# Side-chain replacements in a nanobody against 4a-hydroxytetrahydrobiopterin dehydratase

The target was 4a-hydroxytetrahydrobiopterin dehydratase from Kazachstania.

Target sequence: MYNKSLRVNAVKVGLKEVKGLLVDNAPLSQWQIRNNDSNLVRECTFKTFEQTWGFLTQVSMRAHLWGHHPTVTTTYNKVRIELTTHDIANDSTDLSNCGAISDIDIKLAKQIEKYLELYKSEE

Starting nanobody, numbered sequentially along the chain: QVQLVESGGGLVQAGGSLRLSCGASGTISRFTLMGWYRQASGKQRELVASIFLDIFTKYADSVKGRFTISRDNAKNTVYLQMNSLKPEDTAVYYCKARDSRDDDIYDYWGQGTQVTVSS

Backbone model:
């Protein structure tokens, strides 16, 4: 079950401001914008399979607590996490049924970086 | 048209505390970045503190550990708690708010509130 109160109150964040979080020495410098500017993406590689699933367990539990679930792709010790928010207010140019990057995406991205600090990533 | 109104400034003795507030009015309902700048007489305006959404904060080195920025997103209001004030904190304090609409960035400034710290 999503925490709908966080989704309903999500605030779209403009692309220029999102890009400002991704520059060198910025909080999300290892994240990328993908999928027609709708997704915030993090790729990481872990030393072991055990570390990989330790990390994924932490991410999944936090995502569920906050009712905001990312797309997770994993193979062995490699992980890609994609964050986006669907059904937020859009202008007429959002005809693709794509989401947008919102404050809850950025909040979860920050938390994911905290979890990554617990592991030695090959990033 | 967005208007920012600061309050909470005044005269205080060194070591004292003040809490600044800045509320927004107008048609803009959501700001991404809010913050406080200050300008001492004869000096350039400098960043004191900023808060992005309610997620990331930045502080000038001169105020770290003494000042705390916070915001109330529902009210579009930003606060600055100033503790352990020093005479060098004397300045006009300006509220800043940023609206990011699509690819455009719009910055708004308040009129300023005077903070005077006496020794």
């Amino acid at each position: 079950m999503y925490n709908k109160s966080l989704r309903v109150n999500a605030v779209k964040v403009g692309l220029k401001e999102v890009k400002g979080l991704l520059v060198d020495n910025a909080p999300l410098s290892q994240w990328q914008i993908r999928n027609n500017d709708s997704n915030l993406v993090r790729e990481c590689t872990f030393k072991t399979f055990e570390q990989t699933w330790g990390f994924l367990t932490q991410v999944s539990m936090r995502a569920h607590l906050w009712g905001h679930h990312p797309t997770v792709t994993t193979t062995y010790n490699k992980v890609r996490i994609e964050l986006t928010t669907h059904d937020i207010a859009n202008d007429s140019t959002d005809l693709s049924n794509c989401g947008a990057i919102s404050d809850i995406d950025i909040k979860l991205a920050k938390q994911i970086e905290k979890y990554l600090e617990l592991y030695k990533s090959e990033e | 048209q967005v208007q920012l109104v600061e309050s909470g400034g005044g005269l205080v003795q060194a070591g004292g505390s003040l809490r600044l507030s800045c509320g927004a009015s107008g048609t803009i309902s959501r700001f991404t970045l809010m913050g406080w700048y200050r300008q001492a007489s004869g000096k350039q305006r400098e960043l004191v503190a900023s808060i992005f959404l309610d997620i990331f904060t930045k502080y000038a080195d001169s105020v770290k550990g003494r000042f705390t920025i916070s915001r109330d997103n529902a009210k579009n209001t930003v606060y600055l708690q100033m503790n352990s004030l020093k005479p060098e904190d004397t300045a006009v304090y300006y509220c800043k708010a940023r609206d990011s609409r699509d690819d455009d960035i719009y910055d708004y400034w308040g009129q300023g509130t005077q903070v005077t710290v006496s020794s």

All structures and binding effects described here came from computational prediction, and none was measured.

## Ile28Ser and Phe56Trp

For the binder carrying Ile28Ser and Phe56Trp, predicted association with the target was favored over the starting design. In CDR2, Trp56 lay against the same target residues as phenylalanine had: Leu21, Pro27, Ile106 and Lys110. Position 28, in CDR1, made no lasting contact with either side chain.

Elsewhere, binder Thr32 gained contact with target Val13, and binder Ser100 gained a hydrogen bond to the backbone of target Gly14. Neither replacement could be credited alone. Both were kept, and this variant became the reference for comparison.

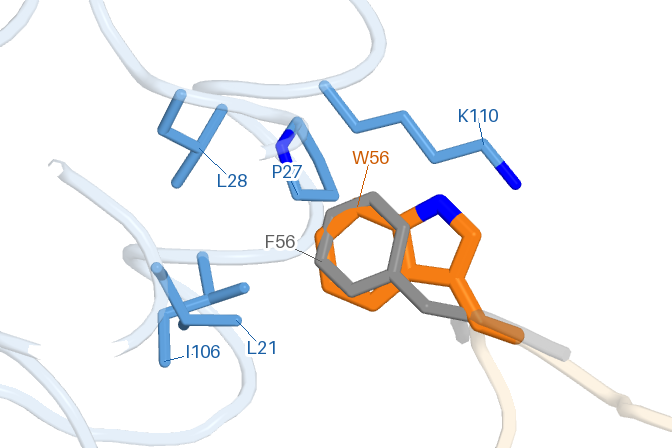
Phe56Trp beside target Leu21, Pro27, Ile106 and Lys110, with the old side chain gray, the new one orange and target residues blue. Only one of the repeated predictions is pictured each time, with dashes for its possible hydrogen bonds; the discussion ignores those that don't recur across predictions.

## Thr32Arg, Leu53Asn and Ile55Asp

In silico, the affinity of the Thr32Arg, Leu53Asn and Ile55Asp variant fell far below that of the reference, and its binding mode was uncertain. Binder Thr32 had hydrogen-bonded to target Glu17, while Leu53 and Ile55 in CDR2 had covered a surface including target Val13, Ile106 and Lys110. Polar groups probably suited that surface poorly, and arginine may have been too long for threonine's place. The reference was kept.

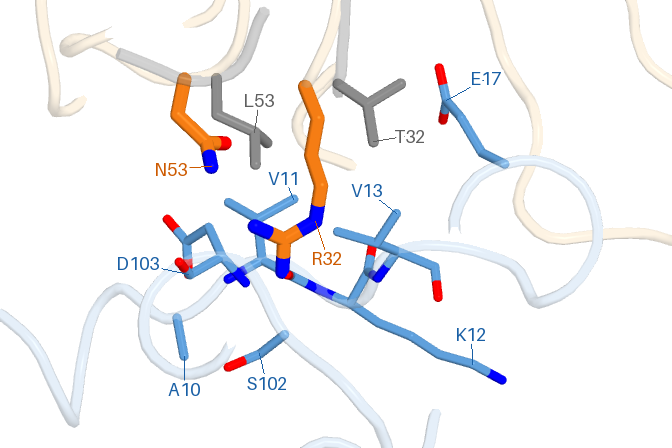
Thr32Arg and Leu53Asn laid onto the earlier design's pose, near target Val11, Val13, Glu17 and Asp103.

## Asp103Glu, Asp104Gly and Ile105His

With Asp103Glu, Asp104Gly and Ile105His installed in CDR3, the nanobody was predicted to be an inferior binder. Binder Asp103 had hydrogen-bonded to the backbone of target Leu15, and Ile105 had rested against target Lys16. Neither Glu103 nor His105 held a contact, and Gly104 only grazed that lysine.

Binder Asp102 took over the bond to Leu15, but apparently could not offset the losses, which included packing around target Glu17. The replacements were dropped.

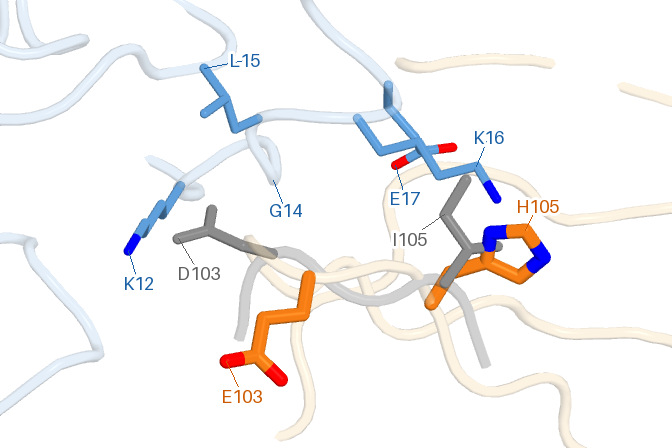
Asp103Glu and Ile105His near target Leu15, Lys16 and Glu17.

## Arg98Tyr

Once Arg98Tyr was introduced, the nanobody became a much weaker binder in the prediction and could not be placed reliably on the target. Arg98, in CDR3, had formed a salt bridge with target Glu17. Tyrosine carries no positive charge, so this single replacement suggested that the ion pair, or arginine's fit around it, was important. Arg98 stayed.

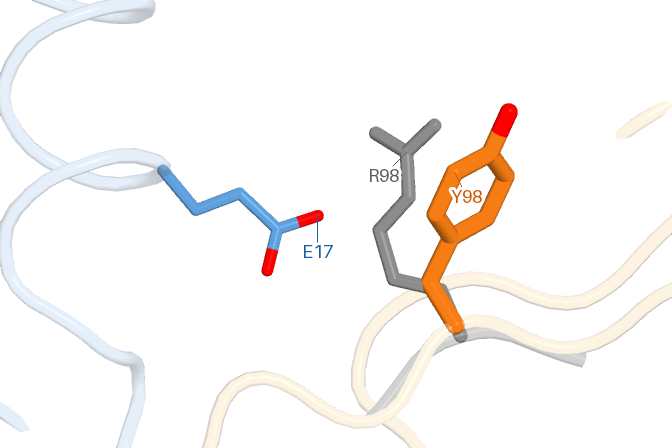
Arg98Tyr laid onto the earlier design's pose, beside target Glu17.

## Phe31Tyr and Thr32Asn

For the binder carrying Phe31Tyr and Thr32Asn, computed association was strongly disfavored relative to the reference, and no dependable complex emerged. In CDR1, Phe31 had made no persistent target contact, whereas Thr32 had touched target Val13 and hydrogen-bonded to Glu17. Asparagine can also donate hydrogen bonds, but its different reach and shape may have spoiled this one. An effect of Tyr31 on the loop was also possible, and neither was kept.

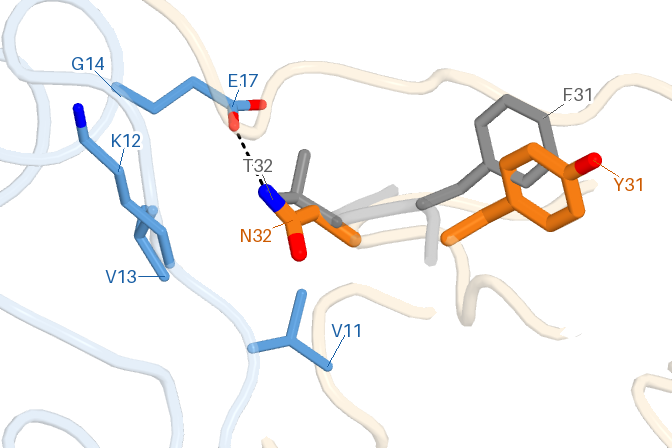
Thr32Asn and Phe31Tyr near target Val11, Val13 and Glu17.

## Phe31Tyr and Arg98Lys

The modelled affinity of the Phe31Tyr and Arg98Lys variant declined sharply, leaving the reference in place. Its position on the target was unresolved. Lysine preserved the charge facing target Glu17, but lacked the flat guanidinium group with which arginine pairs with carboxylates. Charge alone may therefore have been insufficient, although the accompanying Tyr31 prevented a firm conclusion.

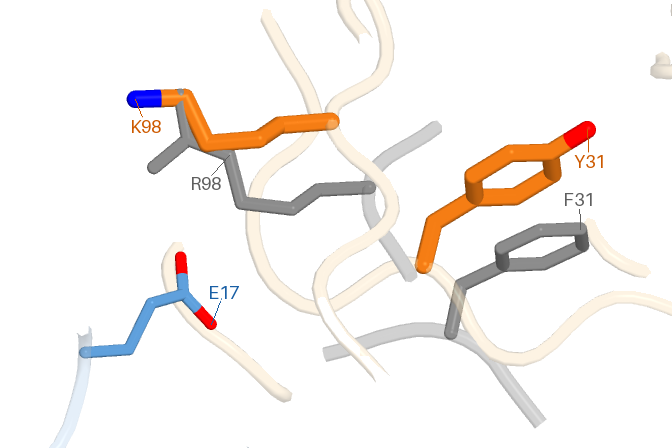
Arg98Lys and Phe31Tyr, shown with target Glu17.

## Leu53Phe, Trp56Phe and Ser100Gly

With Leu53Phe, Trp56Phe and Ser100Gly installed, the nanobody was predicted to be a superior binder. Phe53 kept leucine's contacts with target Val13 and Asp103, and reached Val11 in place of Ile106. The restored Phe56 retained tryptophan's partners and added target Leu28. Gly100 gave up serine's interactions with target Glu17 but kept the main-chain hydrogen bond to Gly14.

Neighbors adjusted too: binder Phe52 met target Ile106 and binder Arg101 met target Val11, while contacts such as that of binder Asp103 with target Leu15 were lost. Better aromatic coverage of the nonpolar surface was one plausible explanation. All three replacements entered the new reference.

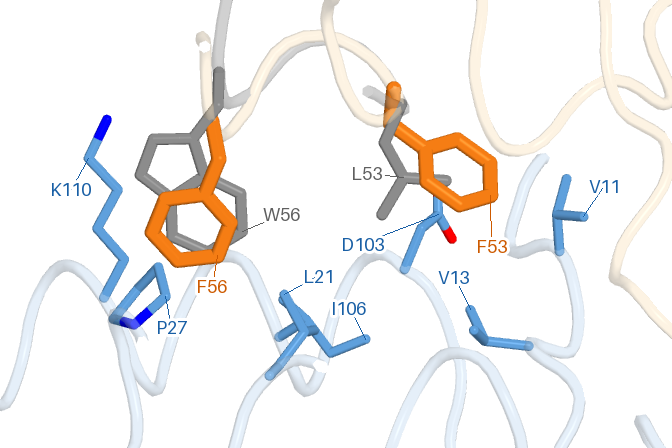
Trp56Phe and Leu53Phe among target Val11, Val13, Leu21, Pro27 and Ile106.

## Asp54Glu and Gly100Ile

Once Asp54Glu and Gly100Ile were introduced, predicted binding became far weaker, with no trustworthy bound arrangement. Binder Asp54 had only brushed target Lys107, but Gly100 had sat backbone to backbone with target Gly14. A bulky, branched isoleucine could have obstructed that close approach, though its effect was not separated from that of Glu54. Both were discarded.

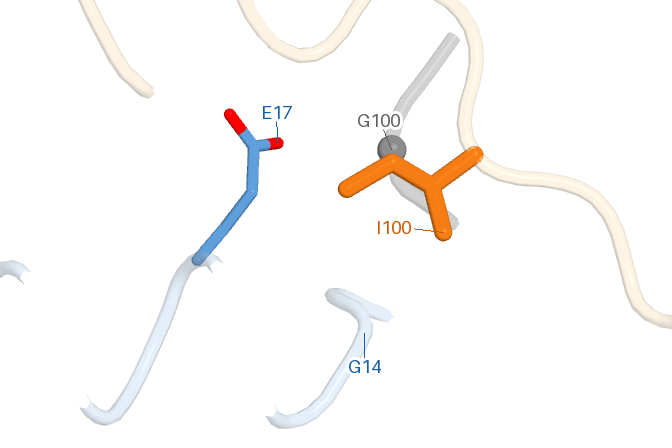
Gly100Ile laid onto the earlier design's pose, near target Gly14 and Glu17.

## Leu33Thr

For the binder carrying Leu33Thr, predicted association was favored over the reference. This CDR1 position made only marginal contact with target Glu17, both before and after, so the contacts did not explain the gain. A smaller, more polar side chain may have suited the surroundings of that carboxylate. The variant became the reference.

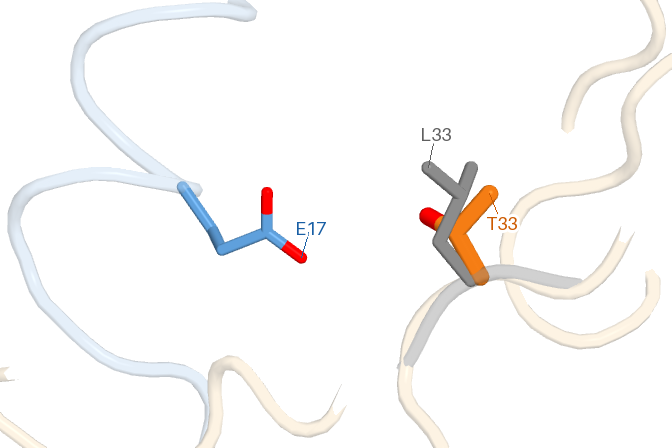
Leu33Thr beside target Glu17.

## Thr57Ser and Arg101Ser

In silico, the affinity of the Thr57Ser and Arg101Ser variant dropped steeply. Position 57, in CDR2, had no regular target partner in either form. Arg101, in CDR3, had leaned on target Val11 and shared a backbone hydrogen bond with Gly14. Ser101 did neither, and the binder shifted on the target, making position 101 the likelier cause. The reference was unchanged.

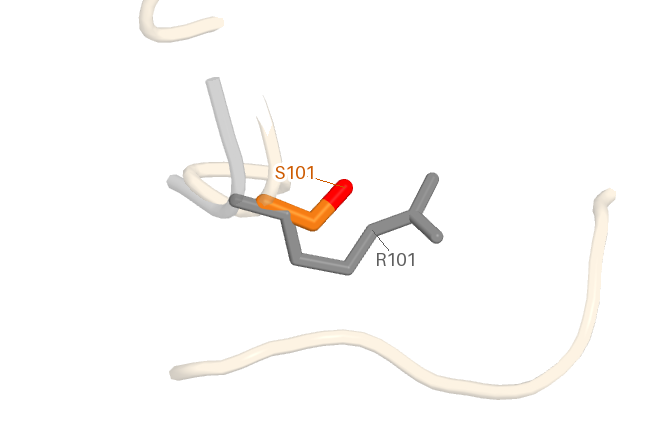
Arg101Ser with the old binder laid onto the new pose and no target residue close enough to draw.

## Phe52Val, Phe53Ile and Arg98Tyr

With Phe52Val, Phe53Ile and Arg98Tyr installed, the nanobody was expected to be a far inferior binder, and its docking was uncertain. Binder Phe52 had covered target Val13, Leu21 and Ile106, and Phe53 had covered Val11, Val13 and Asp103. Smaller side chains may have left gaps there. However, Arg98Tyr, which removed the charge facing target Glu17, had already been very damaging alone, so this rejected variant said little about the rings.

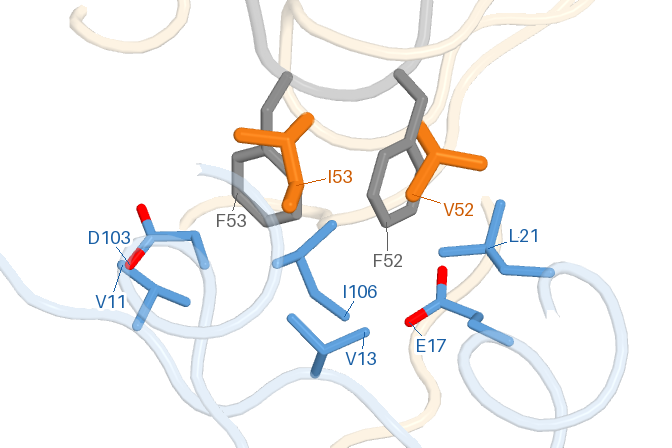
Phe53Ile and Phe52Val near target Val11, Val13, Leu21, Asp103 and Ile106.

## Phe56Ile and Arg98Tyr

Once Phe56Ile and Arg98Tyr were introduced, the nanobody became a much weaker binder in the model, without a well-defined placement. Binder Phe56 had fitted among target Leu21, Pro27, Leu28, Ile106 and Lys110, a site that isoleucine might fill less completely. Again, losing the arginine opposite target Glu17 could have accounted for the result by itself. Neither replacement was carried forward.

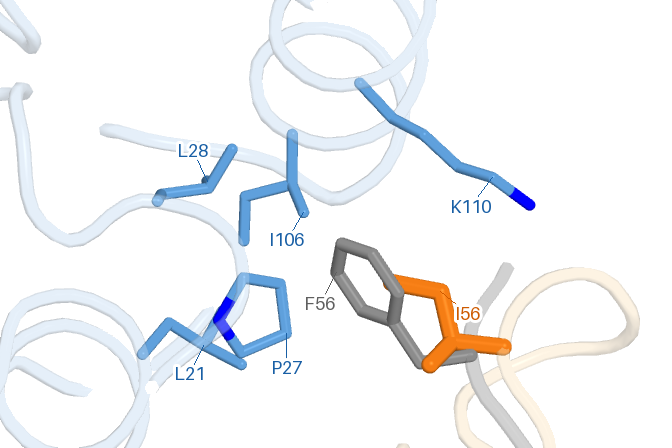
Phe56Ile laid onto the earlier design's pose, among target Leu21, Pro27, Leu28, Ile106 and Lys110.

## Phe53Tyr and Ile105Val

For the binder carrying Phe53Tyr and Ile105Val, computed association was heavily disfavored. Val105 still lay against target Lys16, but Tyr53 lost target Val11 and Val13 and retained only Asp103. A hydroxyl group is costly to bury against nonpolar side chains and may have pushed the ring away from the valines, though the shorter Val105 could also have contributed. The reference stood.

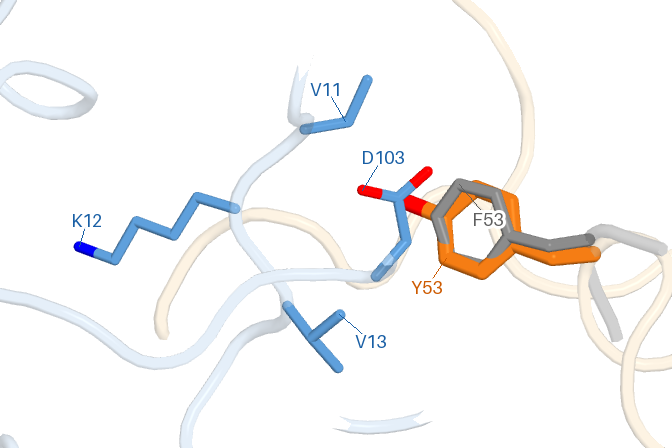
Phe53Tyr near target Val11, Val13 and Asp103.

## Arg101Ser

The predicted affinity of the variant with Arg101Ser alone declined greatly. Serine merely skimmed target Lys12, Val13 and Gly14, losing both the packing against Val11 and the backbone bond to Gly14. Arginine's long side chain probably helped hold the loop where that bond could form, and it was retained. Thr57Ser had evidently not been needed for a large loss.

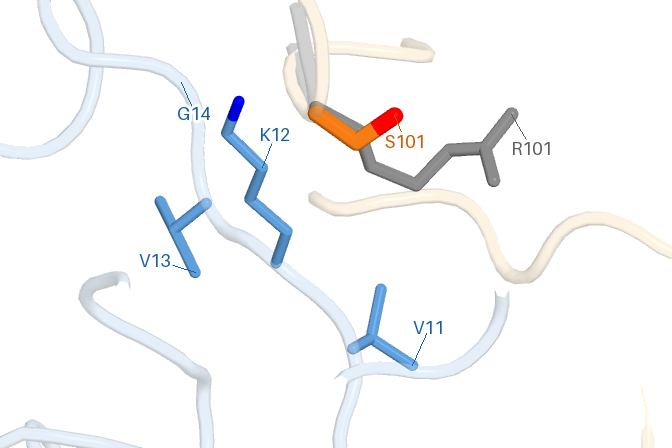
Arg101Ser alongside target Val11, Lys12, Val13 and Gly14.

## Thr32Ile and Ile55Tyr

With Thr32Ile and Ile55Tyr installed, the nanobody was predicted to be a much poorer binder, and no reliable complex was obtained. Isoleucine lacked the hydroxyl that binder Thr32 had offered to target Glu17. Binder Ile55 had nestled among target Asp103, Ile106, Lys107 and Lys110, with its backbone hydrogen-bonded to Lys110, and tyrosine may have been too large there. Either could have caused the loss, and both were dropped.

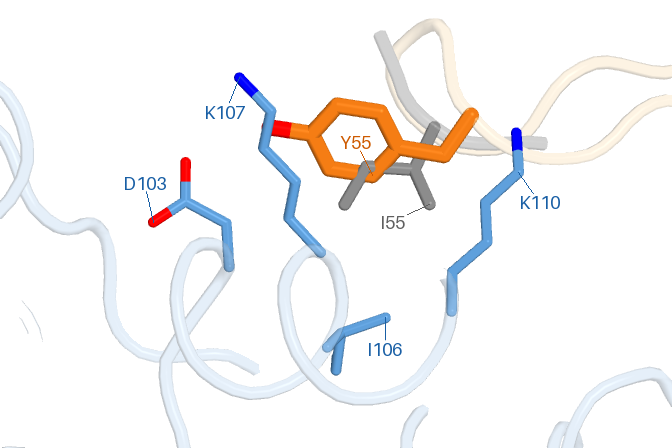
Ile55Tyr among target Asp103, Ile106, Lys107 and Lys110.

## Asp103Gly

Once Asp103Gly was introduced into the binder, modelled binding became far weaker. Both aspartate and glycine made only glancing contact with target Lys16, so direct contacts offered no explanation. The binder did move on the target, perhaps because the aspartate had supported the shape of CDR3. The reference kept it.

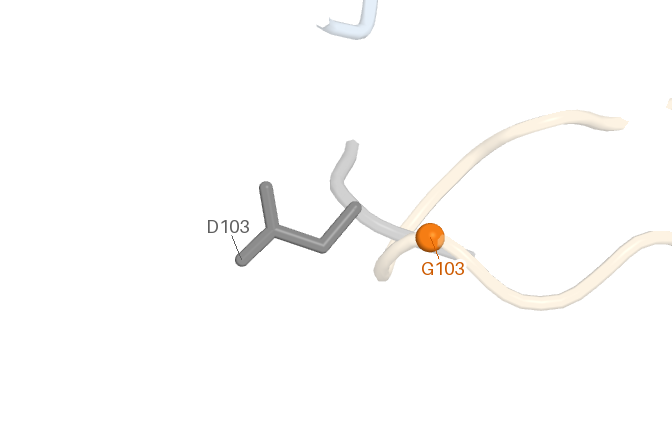
Binder Asp103Gly, with no target residue near enough to draw.

## Gly100Ser

For the binder carrying Gly100Ser, predicted association was disfavored relative to the reference. Serine kept the backbone bond to target Gly14 and added packing and a hydrogen bond to Glu17. Binder Thr33 and Phe52 also gained contacts with that glutamate, but binder Arg101 lost its backbone bond to Gly14.

Added contacts thus did not guarantee improvement. Glycine, which was retained, may have let the loop lie more favorably along the target backbone.

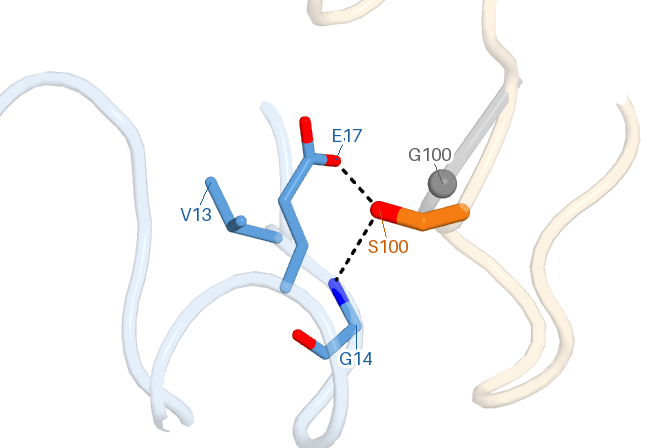
Gly100Ser beside target Val13, Gly14 and Glu17.

## Thr32Ser, Phe53Leu and Ile105Leu

In silico, the affinity of the Thr32Ser, Phe53Leu and Ile105Leu variant fell far below that of the reference. Ser32 preserved the hydrogen bond to target Glu17, and Leu105 still met target Lys16 while also reaching Glu17. Leu53, however, lost target Val11 and Val13, as Tyr53 had. Uncovering those valines was the most visible candidate cause, though it was not isolated. The variant was set aside.

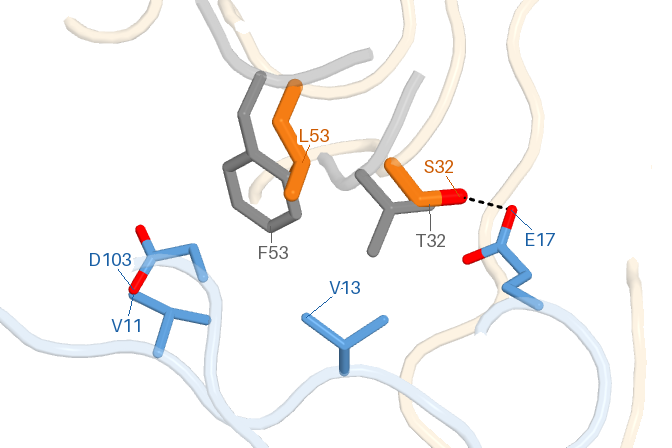
Phe53Leu and Thr32Ser near target Val11, Val13, Glu17 and Asp103.

## The design with Ile28Ser, Leu33Thr, Leu53Phe and Ser100Gly

The best design carried Ile28Ser, Leu33Thr, Leu53Phe and Ser100Gly, with position 56 back at phenylalanine. It was predicted to bind far better than the starting nanobody, and its interface was modelled with confidence.

Final sequence: QVQLVESGGGLVQAGGSLRLSCGASGTSSRFTTMGWYRQASGKQRELVASIFFDIFTKYADSVKGRFTISRDNAKNTVYLQMNSLKPEDTAVYYCKARDGRDDDIYDYWGQGTQVTVSS

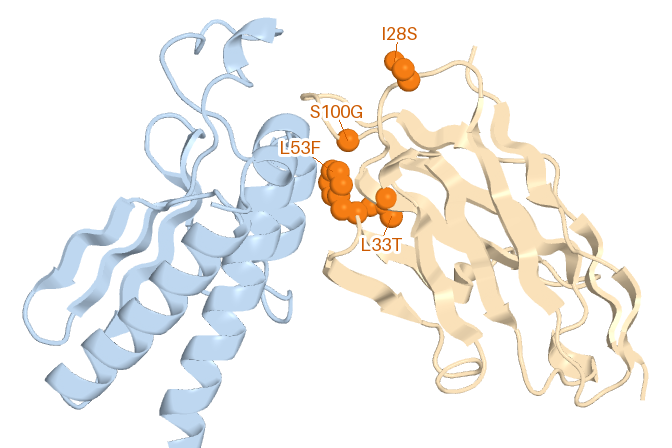
The whole final complex, with the target pale blue, the binder pale orange and side chains that differ from the start as orange spheres.

## What the predictions favored against this target

In CDR2, the predictions favored nonpolar side chains. Binder Phe52, Phe53, Ile55 and Phe56 covered the surface formed by target Val11, Val13, Leu21, Pro27, Leu28 and Ile106, while binder Asp54 formed a salt bridge with target Lys107 in the final model. Phenylalanine appeared best at position 53, and both phenylalanine and tryptophan occurred in improved variants at 56.

Target Glu17 was best served by a salt bridge from binder Arg98 and a hydrogen bond from Thr32, with threonine preferred to leucine at 33. In CDR3, Gly100 and Arg101 paired with the backbone of target Gly14, and Ile105 rested on target Lys16.

The clearest replacements to avoid, each disfavored alone, were Arg98Tyr, Arg101Ser, Asp103Gly and, less severely, Gly100Ser. Combined variants also cautioned, with less certainty, against replacing binder Thr32 or putting polar or smaller side chains at the nonpolar CDR2 positions.